The starting design was a helical minibinder of 63 residues, set against a zinc finger PHD-type domain-containing protein from Cryptosporidium. Its third and fourth helices made most of the contacts. The structures and binding outcomes described here were all computed, with no affinity measurement behind them.

Target sequence: MLDEGNCVICREIEFHKYRELKFVRCKCCEGYFHRICYGVSNIGEDDDCMVIVCDPCQFEAKLKGTYSLNCKRSNDCYRCIVCFKGGVLKRVLLPMKQGIQEYREYYKNSSHNSIWIHIDCAIYSSKYVSINNWRDLSCIEVVSTIPYKNPSPCYYCRVYVGVMHVCSHVDCNKTFHIHCLIQSKYYRRKNVRIKSDMTIEAYCHKHYNINLVSFYDSKLT

Starting binder: MRDEVLESFSDFIRYLKRRYGADSEDFSDPYVRRYAFVLYQQVKEDGEDVDEAAERFADFLRR

The predicted pose of the binder on its target:
């Protein structure tokens, strides 16, 4: 057990009582995340194994024929198709080359035939991306064209590409990638919700659904 | 009546709400939903006990 840092995927603390809620890290990447948040299998007796190899690092190892990784440079080459940021990524299955033309900024090295996505981006972009195996968060596919450019950039990263959400607060015009909100230093767990009709309610860091704040605070005490 | 909670994920969610007082606002959090789904799969596919799964979910909510 190391520092009391939060999961880099969901920003929640580690819960040591149950195996799937314990942290692991990638051998070559920095940061810790829950086994469940990355979809690490709980089958077998791997409870003491705190080290895995993430999808980009596995891909790099196969390309180079060895397990010698330059994570900082590899991460610059590996970007999420939703938010255009590096970090902890899953591999995405793309169908054919027509999609490659529309994602040229993500395929600068198209000889690899791979695109990447954050887990939270996949969850919050279900119109464009399907997670076909929810047990291990694998078999992720693009199911419709992701916007190449938007009218407004992400409020947090200033990038114009990817899936944007508009702050759900009345009269707020901030647009952002949900991943960029979650990774911001202002993020709170209650900024992003999935409503009962499966629509996404997302608030920028300056806005909260105040009714939800008091509800969750009572559950924690 | 425990076998009935295994018909679908929605049935499992209803069981968690009934037995432990979880409400719809708990499941608006994707992390909470994700853990509930993992527990459901463990009961349905791995033969885990549904009441033990519900206790683990309750512990998770109280964390």
């Amino acid at each position: 057990m190391l520092d009391e840092g939060n999961c880099v995927i969901c920003r929640e603390i580690e819960f040591h009582k149950y195996r799937e809620l314990k942290f692991v890290r990638c051998k070559c990447c920095e940061g810790y995340f829950h086994r469940i948040c990355y979809g690490v299998s709980n089958i077998g007796e791997d409870d003491d194994c705190m080290v895995i190899v993430c999808d980009p690092c596995q891909f790099e190892a196969k390309l180079k024929g060895t397990y010698s990784l330059n994570c900082k440079r590899s991460n610059d080459c590996y970007r999420c198709i939703v938010c255009f940021k590096g970090g902890v990524l899953k591999r995405v299955l793309l169908p054919m080359k027509q999609g490659i033309q529309e994602y040229r900024e993500y395929y600068k090295n198209s000889s690899h035939n791979s695109i990447w996505i954050h887990i939270d981006c996949a969850i919050y972009s279900s119109k464009y991306v399907s997670i076909n195996n929810w047990r291990d968060l694998s078999c992720i596919e693009v199911v419709s064209t992701i916007p190449y450019k938007n009218p407004s950039p992400c409020y947090y990263c200033r990038v114009y590409v990817g899936v944007m959400h508009v702050c759900s607060h009345v009269d707020c015009n901030k647009t952002f990638h949900i991943h960029c909100l979650i990774q911001s230093k202002y993020y709170r767990r209650k900024n992003v919700r999935i409503k009962s009709d499966m629509t996404i309610e997302a608030y920028c860091h300056k806005h909260y659904n105040i009714n939800l704040v008091s509800f969750y605070d009572s559950k924690l005490t | 009546m425990r076998d009935e909670v295994l018909e679908s994920f929605s049935d499992f969610i209803r069981y968690l709400k009934r037995r432990y007082g979880a409400d719809s606002e708990d499941f608006s959090d994707p992390y909470v939903r994700r853990y509930a789904f993992v527990l459901y799969q463990q009961v349905k596919e791995d033969g885990e006990d549904v009441d033990e799964a519900a206790e683990r979910f309750a512990d998770f909510l109280r964390r």

Along binder helix 3, Pro30, Tyr31, Arg34, Tyr35, Phe37 and Val38 lay against the target, while Glu45 and Asp46 formed salt bridges with target Arg135. Helix 4 and the tail covered target Phe15, Lys17, Tyr18 and Leu21, and binder Ser28 made a backbone hydrogen bond with target Ile194. Each candidate carried one or two binder mutations and was compared with the current lead, initially this design.

The first candidate changed Arg34 to Asp, and predicted binding was sharply reduced. The arginine had hydrogen-bonded to the backbone of target Ile36, Trp134 and Arg135 and rested against Ile36 and Leu137. Aspartate is short, oppositely charged and unable to donate those bonds, which probably explains why the complex could not be modelled with confidence.

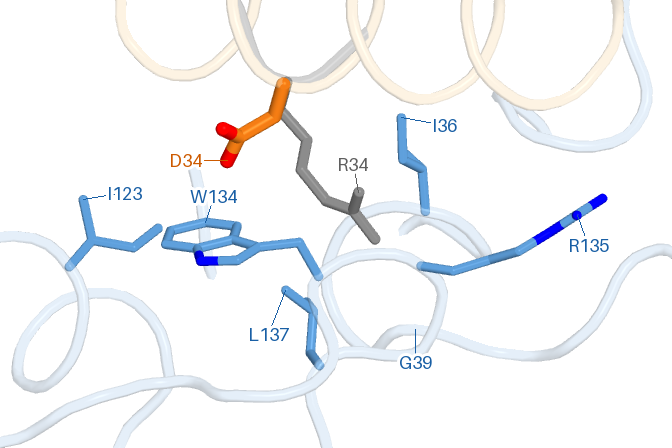
Arg34 to Asp, overlaid on the earlier pose near target Ile36, Trp134 and Arg135, with the old side chain gray, the new one orange and target residues blue. The close-ups each come from a single predicted structure, whose polar contacts are dashed; the text follows the consensus of the predictions, so the two can differ.

Tyr35 to His with Arg63 to Tyr came out far behind in the prediction. Tyr35 had hydrogen-bonded to target Glu20 and lain against Leu21 and Ile36, while Arg63 had paired with target Glu12. Histidine has less reach than tyrosine, and tyrosine cannot form a salt bridge. With no reliable pose, the blame could not be divided.

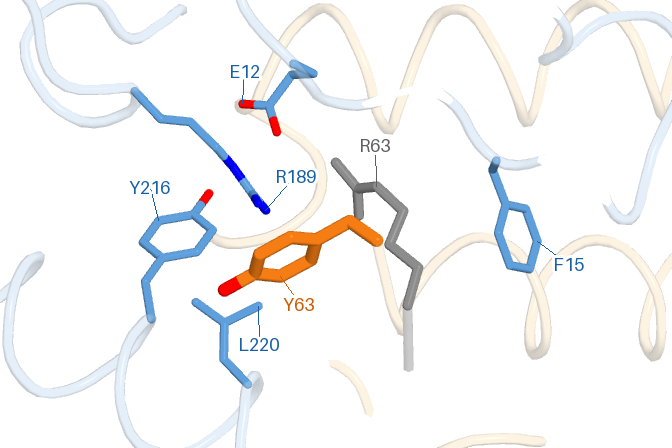
Arg63 to Tyr, overlaid on the earlier pose near target Glu12, Phe15 and Arg189.

For Glu55 to Gln with Leu61 to Val, the predicted effect was positive. Both sat at the fringe of the interface on helix 4. Position 55 grazed target Tyr18 before and after, and position 61 gave up a faint touch on target Lys219. Binder Asp29 also lost a salt bridge with target Arg189, so these contacts did not explain the gain. The pair was kept as the current lead.

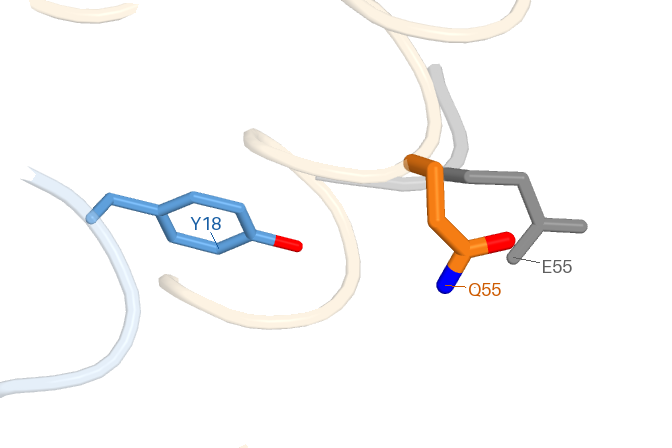
Glu55 to Gln beside target Tyr18.

Glu25 to Asn left predicted binding essentially unchanged. The glutamate on helix 2 had leaned on target Phe215, whereas asparagine found no lasting partner. That contact seemed dispensable, and the lead stayed as it was.

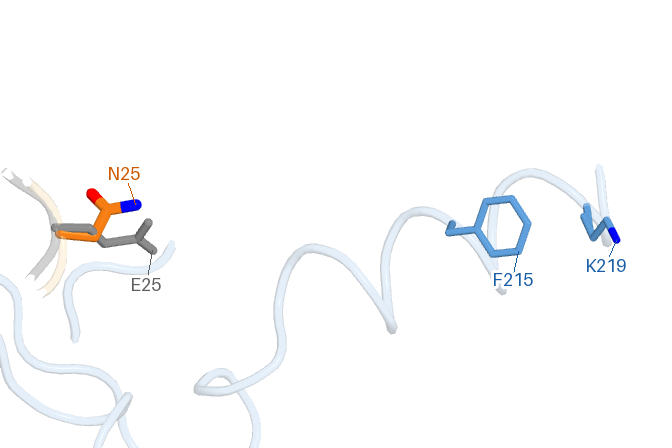
Glu25 to Asn near target Phe215 and Lys219.

Tyr31 to Val with Gln41 to Glu was expected to hurt considerably. In the current lead, Tyr31 covered target Ile9, Cys10 and Ile123, but valine reached only Cys10. Glu41 gained a salt bridge with target Arg135, while binder Tyr35 and Arg56 lost their polar links to target Glu20. Either the smaller side chain or the disturbance at Glu20 could have outweighed the new charge pair.

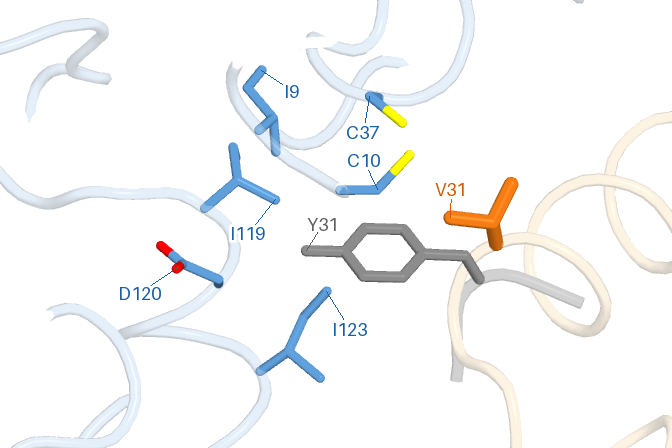
Tyr31 to Val near target Ile9, Cys10 and Ile123.

Predicted binding was also strongly reduced by Tyr31 to Asn with Arg33 to His. Asparagine only brushed target Cys10 and Glu12, and binder Pro30 lost contact with target Ile123. Arg33 had merely grazed target Ile194 and Met198, so a small polar residue on the hydrophobic patch under position 31 was the likelier cause, though it was not tested alone.

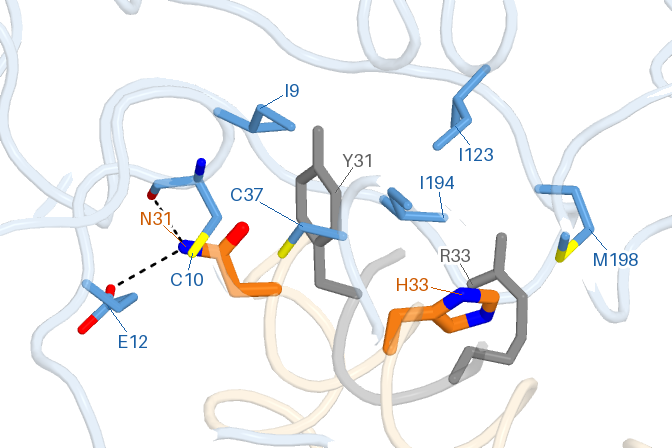
Tyr31 to Asn and Arg33 to His, with target Ile9, Cys10, Ile123, Ile194 and Met198.

The candidate combining Glu25 to Asp and Asp46 to Phe fell behind in the prediction. Asp25 left target Phe215 and just reached Arg193. Phe46 exchanged the salt bridge with target Arg135 for packing against target Ile43. Since position 25 had tolerated asparagine, the missing charge at 46 was the more plausible cost.

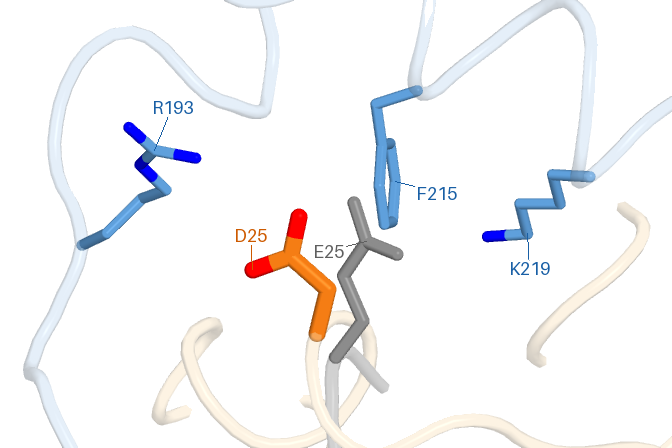
Glu25 to Asp near target Arg193 and Phe215.

With Tyr31 to Leu and Arg62 to Asn, predicted binding stayed about level. Leucine touched target Cys10, Glu12 and Leu21 in a shifted pose, where binder Arg33 gained target Ile194 and Met198 but Tyr35 lost its hydrogen bond to target Glu20. Position 62 had no steady contact either way. Leucine perhaps offered enough hydrophobic reach where valine and asparagine had not, but the lead was retained.

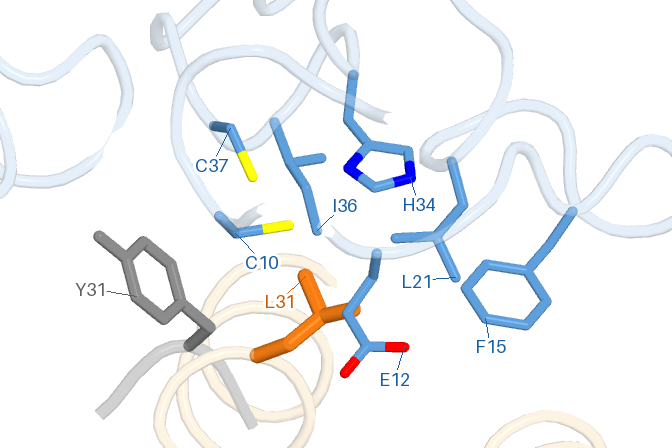
Tyr31 to Leu among target Cys10, Glu12 and Leu21.

Arg56 to Ile had a strongly negative predicted effect. In the current lead, this helix 4 arginine lay against target Tyr18 and formed a salt bridge with Glu20. Isoleucine kept only the Tyr18 contact. Binder Tyr35 also let go of target Glu20, and a new hydrogen bond to it from binder Gln42 apparently did not compensate. Arg56 seemed to hold this polar cluster together.

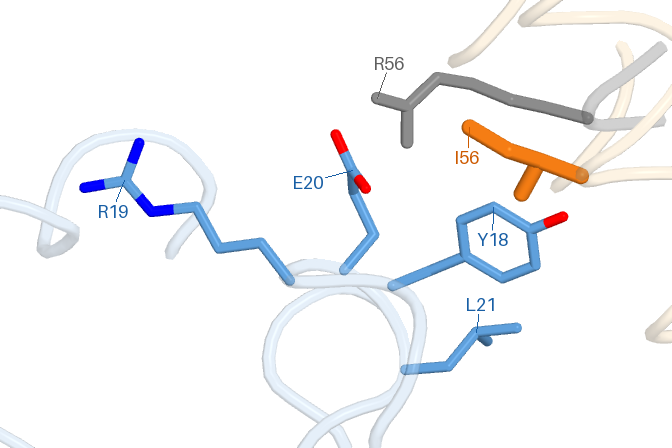
Arg56 to Ile beside target Tyr18 and Glu20.

Leu39 to Ile with Glu45 to Arg finished well behind in the prediction, and no dependable pose emerged. Leu39 had only skimmed target Glu20, while Glu45 had paired with target Arg135. Placing one arginine opposite another could have turned attraction into repulsion, although a β-branched isoleucine within helix 3 may have contributed.

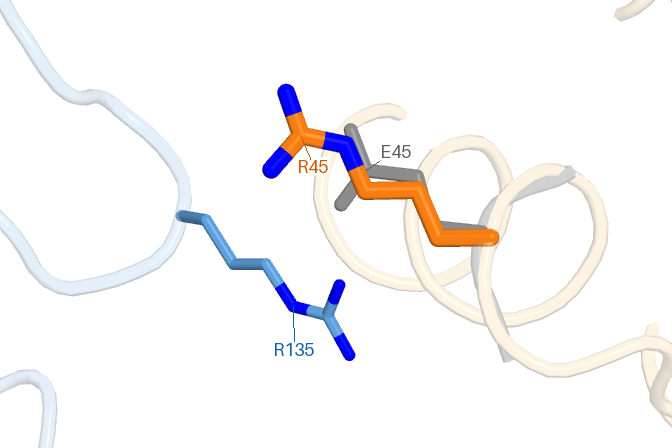
Glu45 to Arg, overlaid on the earlier pose beside target Arg135.

Changing Arg34 to Val greatly reduced predicted binding. Valine still touched target Trp134 and Leu137, but the hydrogen bonds to the target backbone disappeared, as did binder Val38's contact with target Ile36. Together with the aspartate result, this suggested that the site needed arginine's length and hydrogen-bond donors, and that hydrophobic contact alone was insufficient.

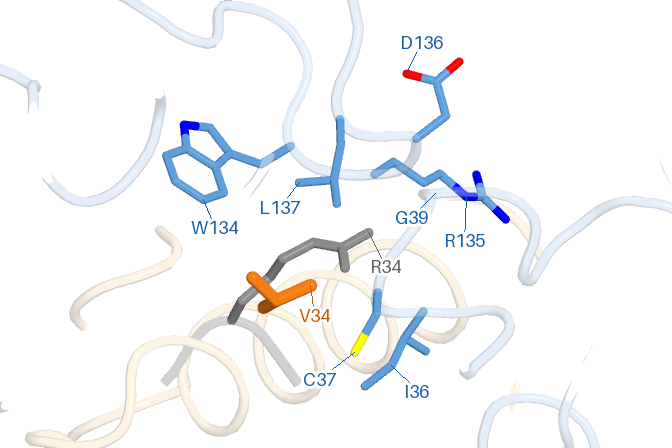
Arg34 to Val near target Ile36, Trp134, Arg135 and Leu137.

Phe60 to Tyr improved predicted binding. Both rings rested on target Leu21 from helix 4, and no hydrogen bond to the target appeared for the added hydroxyl. Elsewhere, binder Ser28 regained contact with target Arg193, while Asp29 came near the like-charged target Glu12. A subtle reseating was possible, but the contacts gave no clear reason. Tyr60 joined Gln55 and Val61 in the current lead.

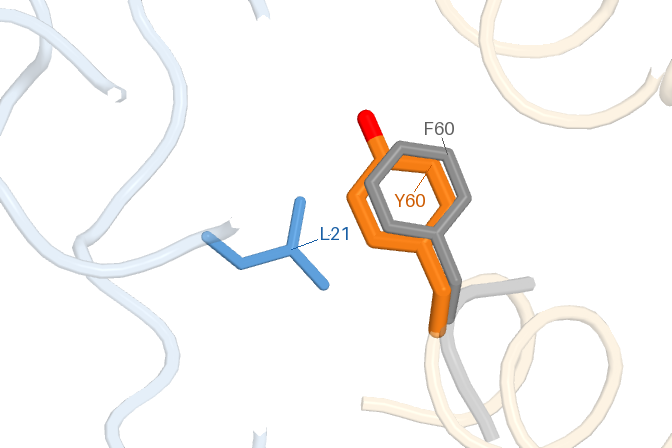
Phe60 to Tyr against target Leu21.

Pro30 to Ala with Arg62 to Asn made little difference to predicted binding and was not kept. At the start of helix 3, alanine retained proline's contacts with target Tyr124 and Ile194 but lost Ile123. Position 62 again had no stable partner. A small nonpolar side chain seemed adequate at 30.

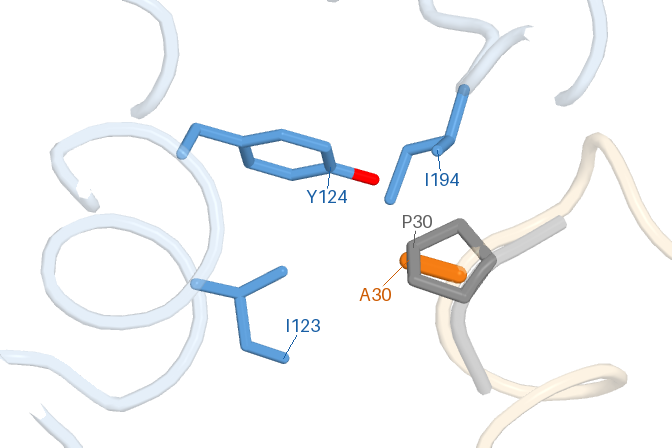
Pro30 to Ala near target Ile123, Tyr124 and Ile194.

The predicted effect of Arg63 to Gln was neutral, so the lead stood. Glutamine stayed on target Phe15, giving up the salt bridge with Glu12 but also escaping the nearby positive charge of target Arg189. Those changes may have cancelled. This cast more suspicion on Tyr35 to His in the earlier pair, though tyrosine at 63 could have had its own cost.

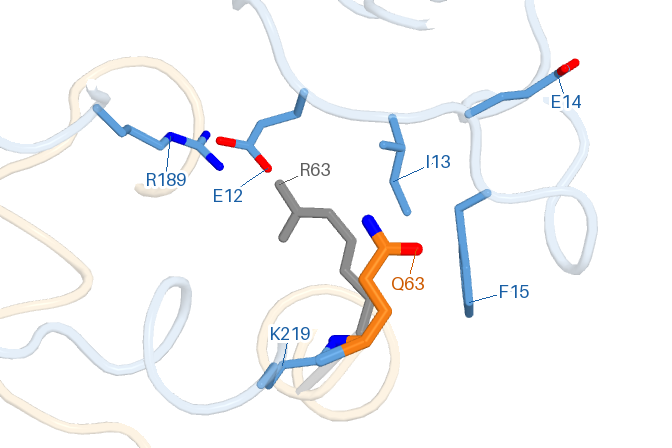
Arg63 to Gln near target Glu12, Phe15 and Arg189.

Val50 to Leu came out roughly even in the prediction and was left out. Neither residue at this helix 4 position made steady contact with the target. Binder Glu45 lost its salt bridge with target Arg135 at no evident cost, perhaps because Asp46 still supplied one.

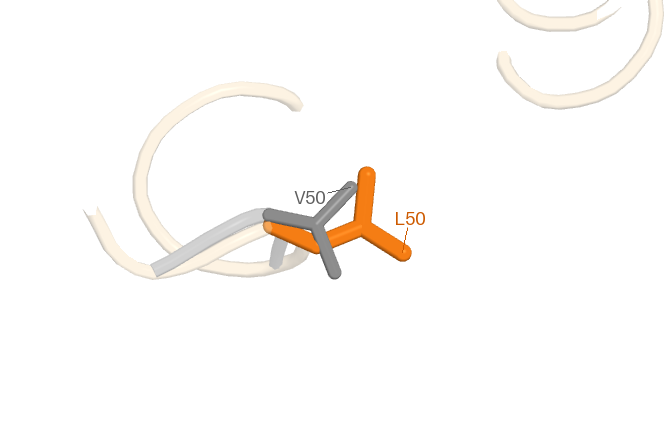
Val50 to Leu, with no target residue close enough to be drawn.

Arg33 to Met with Arg56 to Tyr was expected to hurt badly. Position 33 had no lasting target contact before or after. Tyr56 stayed against target Tyr18 but lost the salt bridge with Glu20, and binder Tyr35 again withdrew from Glu20 as Gln42 bonded to it. This repeated the pattern with isoleucine, pointing to the lost arginine at 56.

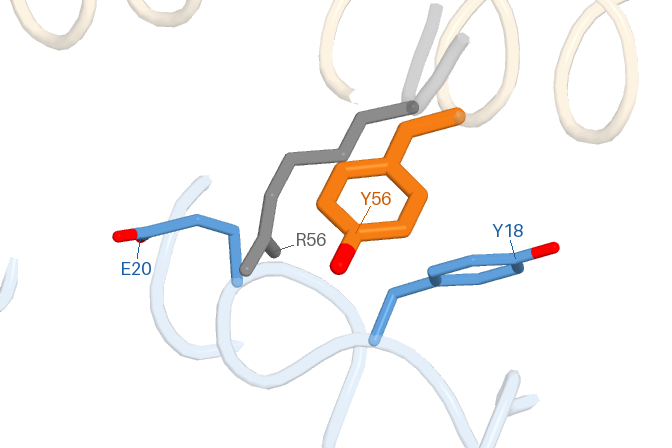
Arg56 to Tyr beside target Tyr18 and Glu20.

After Phe37 to Tyr, predicted binding was much the same, and the mutation was not adopted. Either ring lay against target Trp134, so the hydroxyl seemed to add little. The salt bridge from binder Glu45 to target Arg135 again disappeared without an obvious penalty.

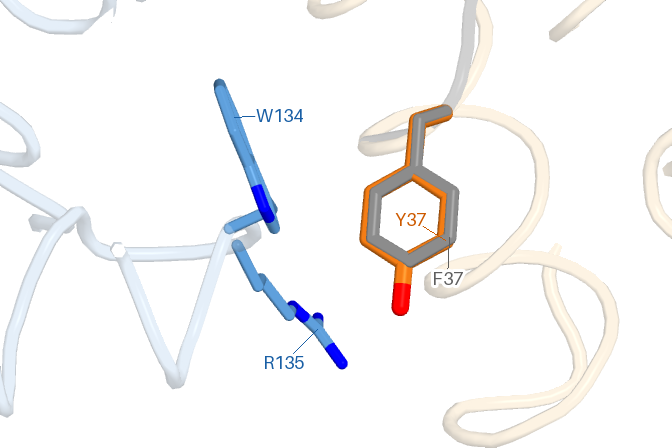
Phe37 to Tyr near target Trp134 and Arg135.

The best design overall carried Glu55 to Gln, Phe60 to Tyr and Leu61 to Val. It came out far ahead of the start in the prediction, with a confidently modelled interface.

Final binder: MRDEVLESFSDFIRYLKRRYGADSEDFSDPYVRRYAFVLYQQVKEDGEDVDEAAQRFADYVRR

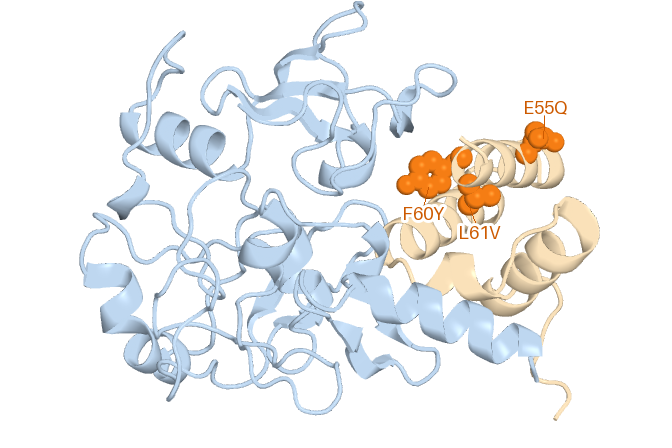
The final complex, with the target pale blue, the binder pale orange and the side chains that differ from the start as orange spheres.

Against this target, the predictions favored keeping binder Arg34 to bond with the backbone of target Ile36, Trp134 and Arg135, and binder Arg56 to hold target Glu20, probably together with Tyr35. They also favored a sizeable hydrophobic residue at binder position 31 over target Cys10, and acidic residues at binder positions 45 and 46 facing target Arg135, although the Glu45 bridge itself appeared expendable. Either aromatic ring suited binder position 37 against target Trp134, while tyrosine was preferred at 60 against target Leu21. Gln55 and Val61 were favored as a pair, and binder positions 25, 30, 50, 62 and 63 showed some freedom.

The clearest thing to avoid was replacing either key arginine, even with a residue that preserved some packing. On the weaker evidence of paired mutations, the predictions also disfavored small side chains at binder position 31, histidine at 35, and a positive charge or the loss of Asp46 opposite target Arg135.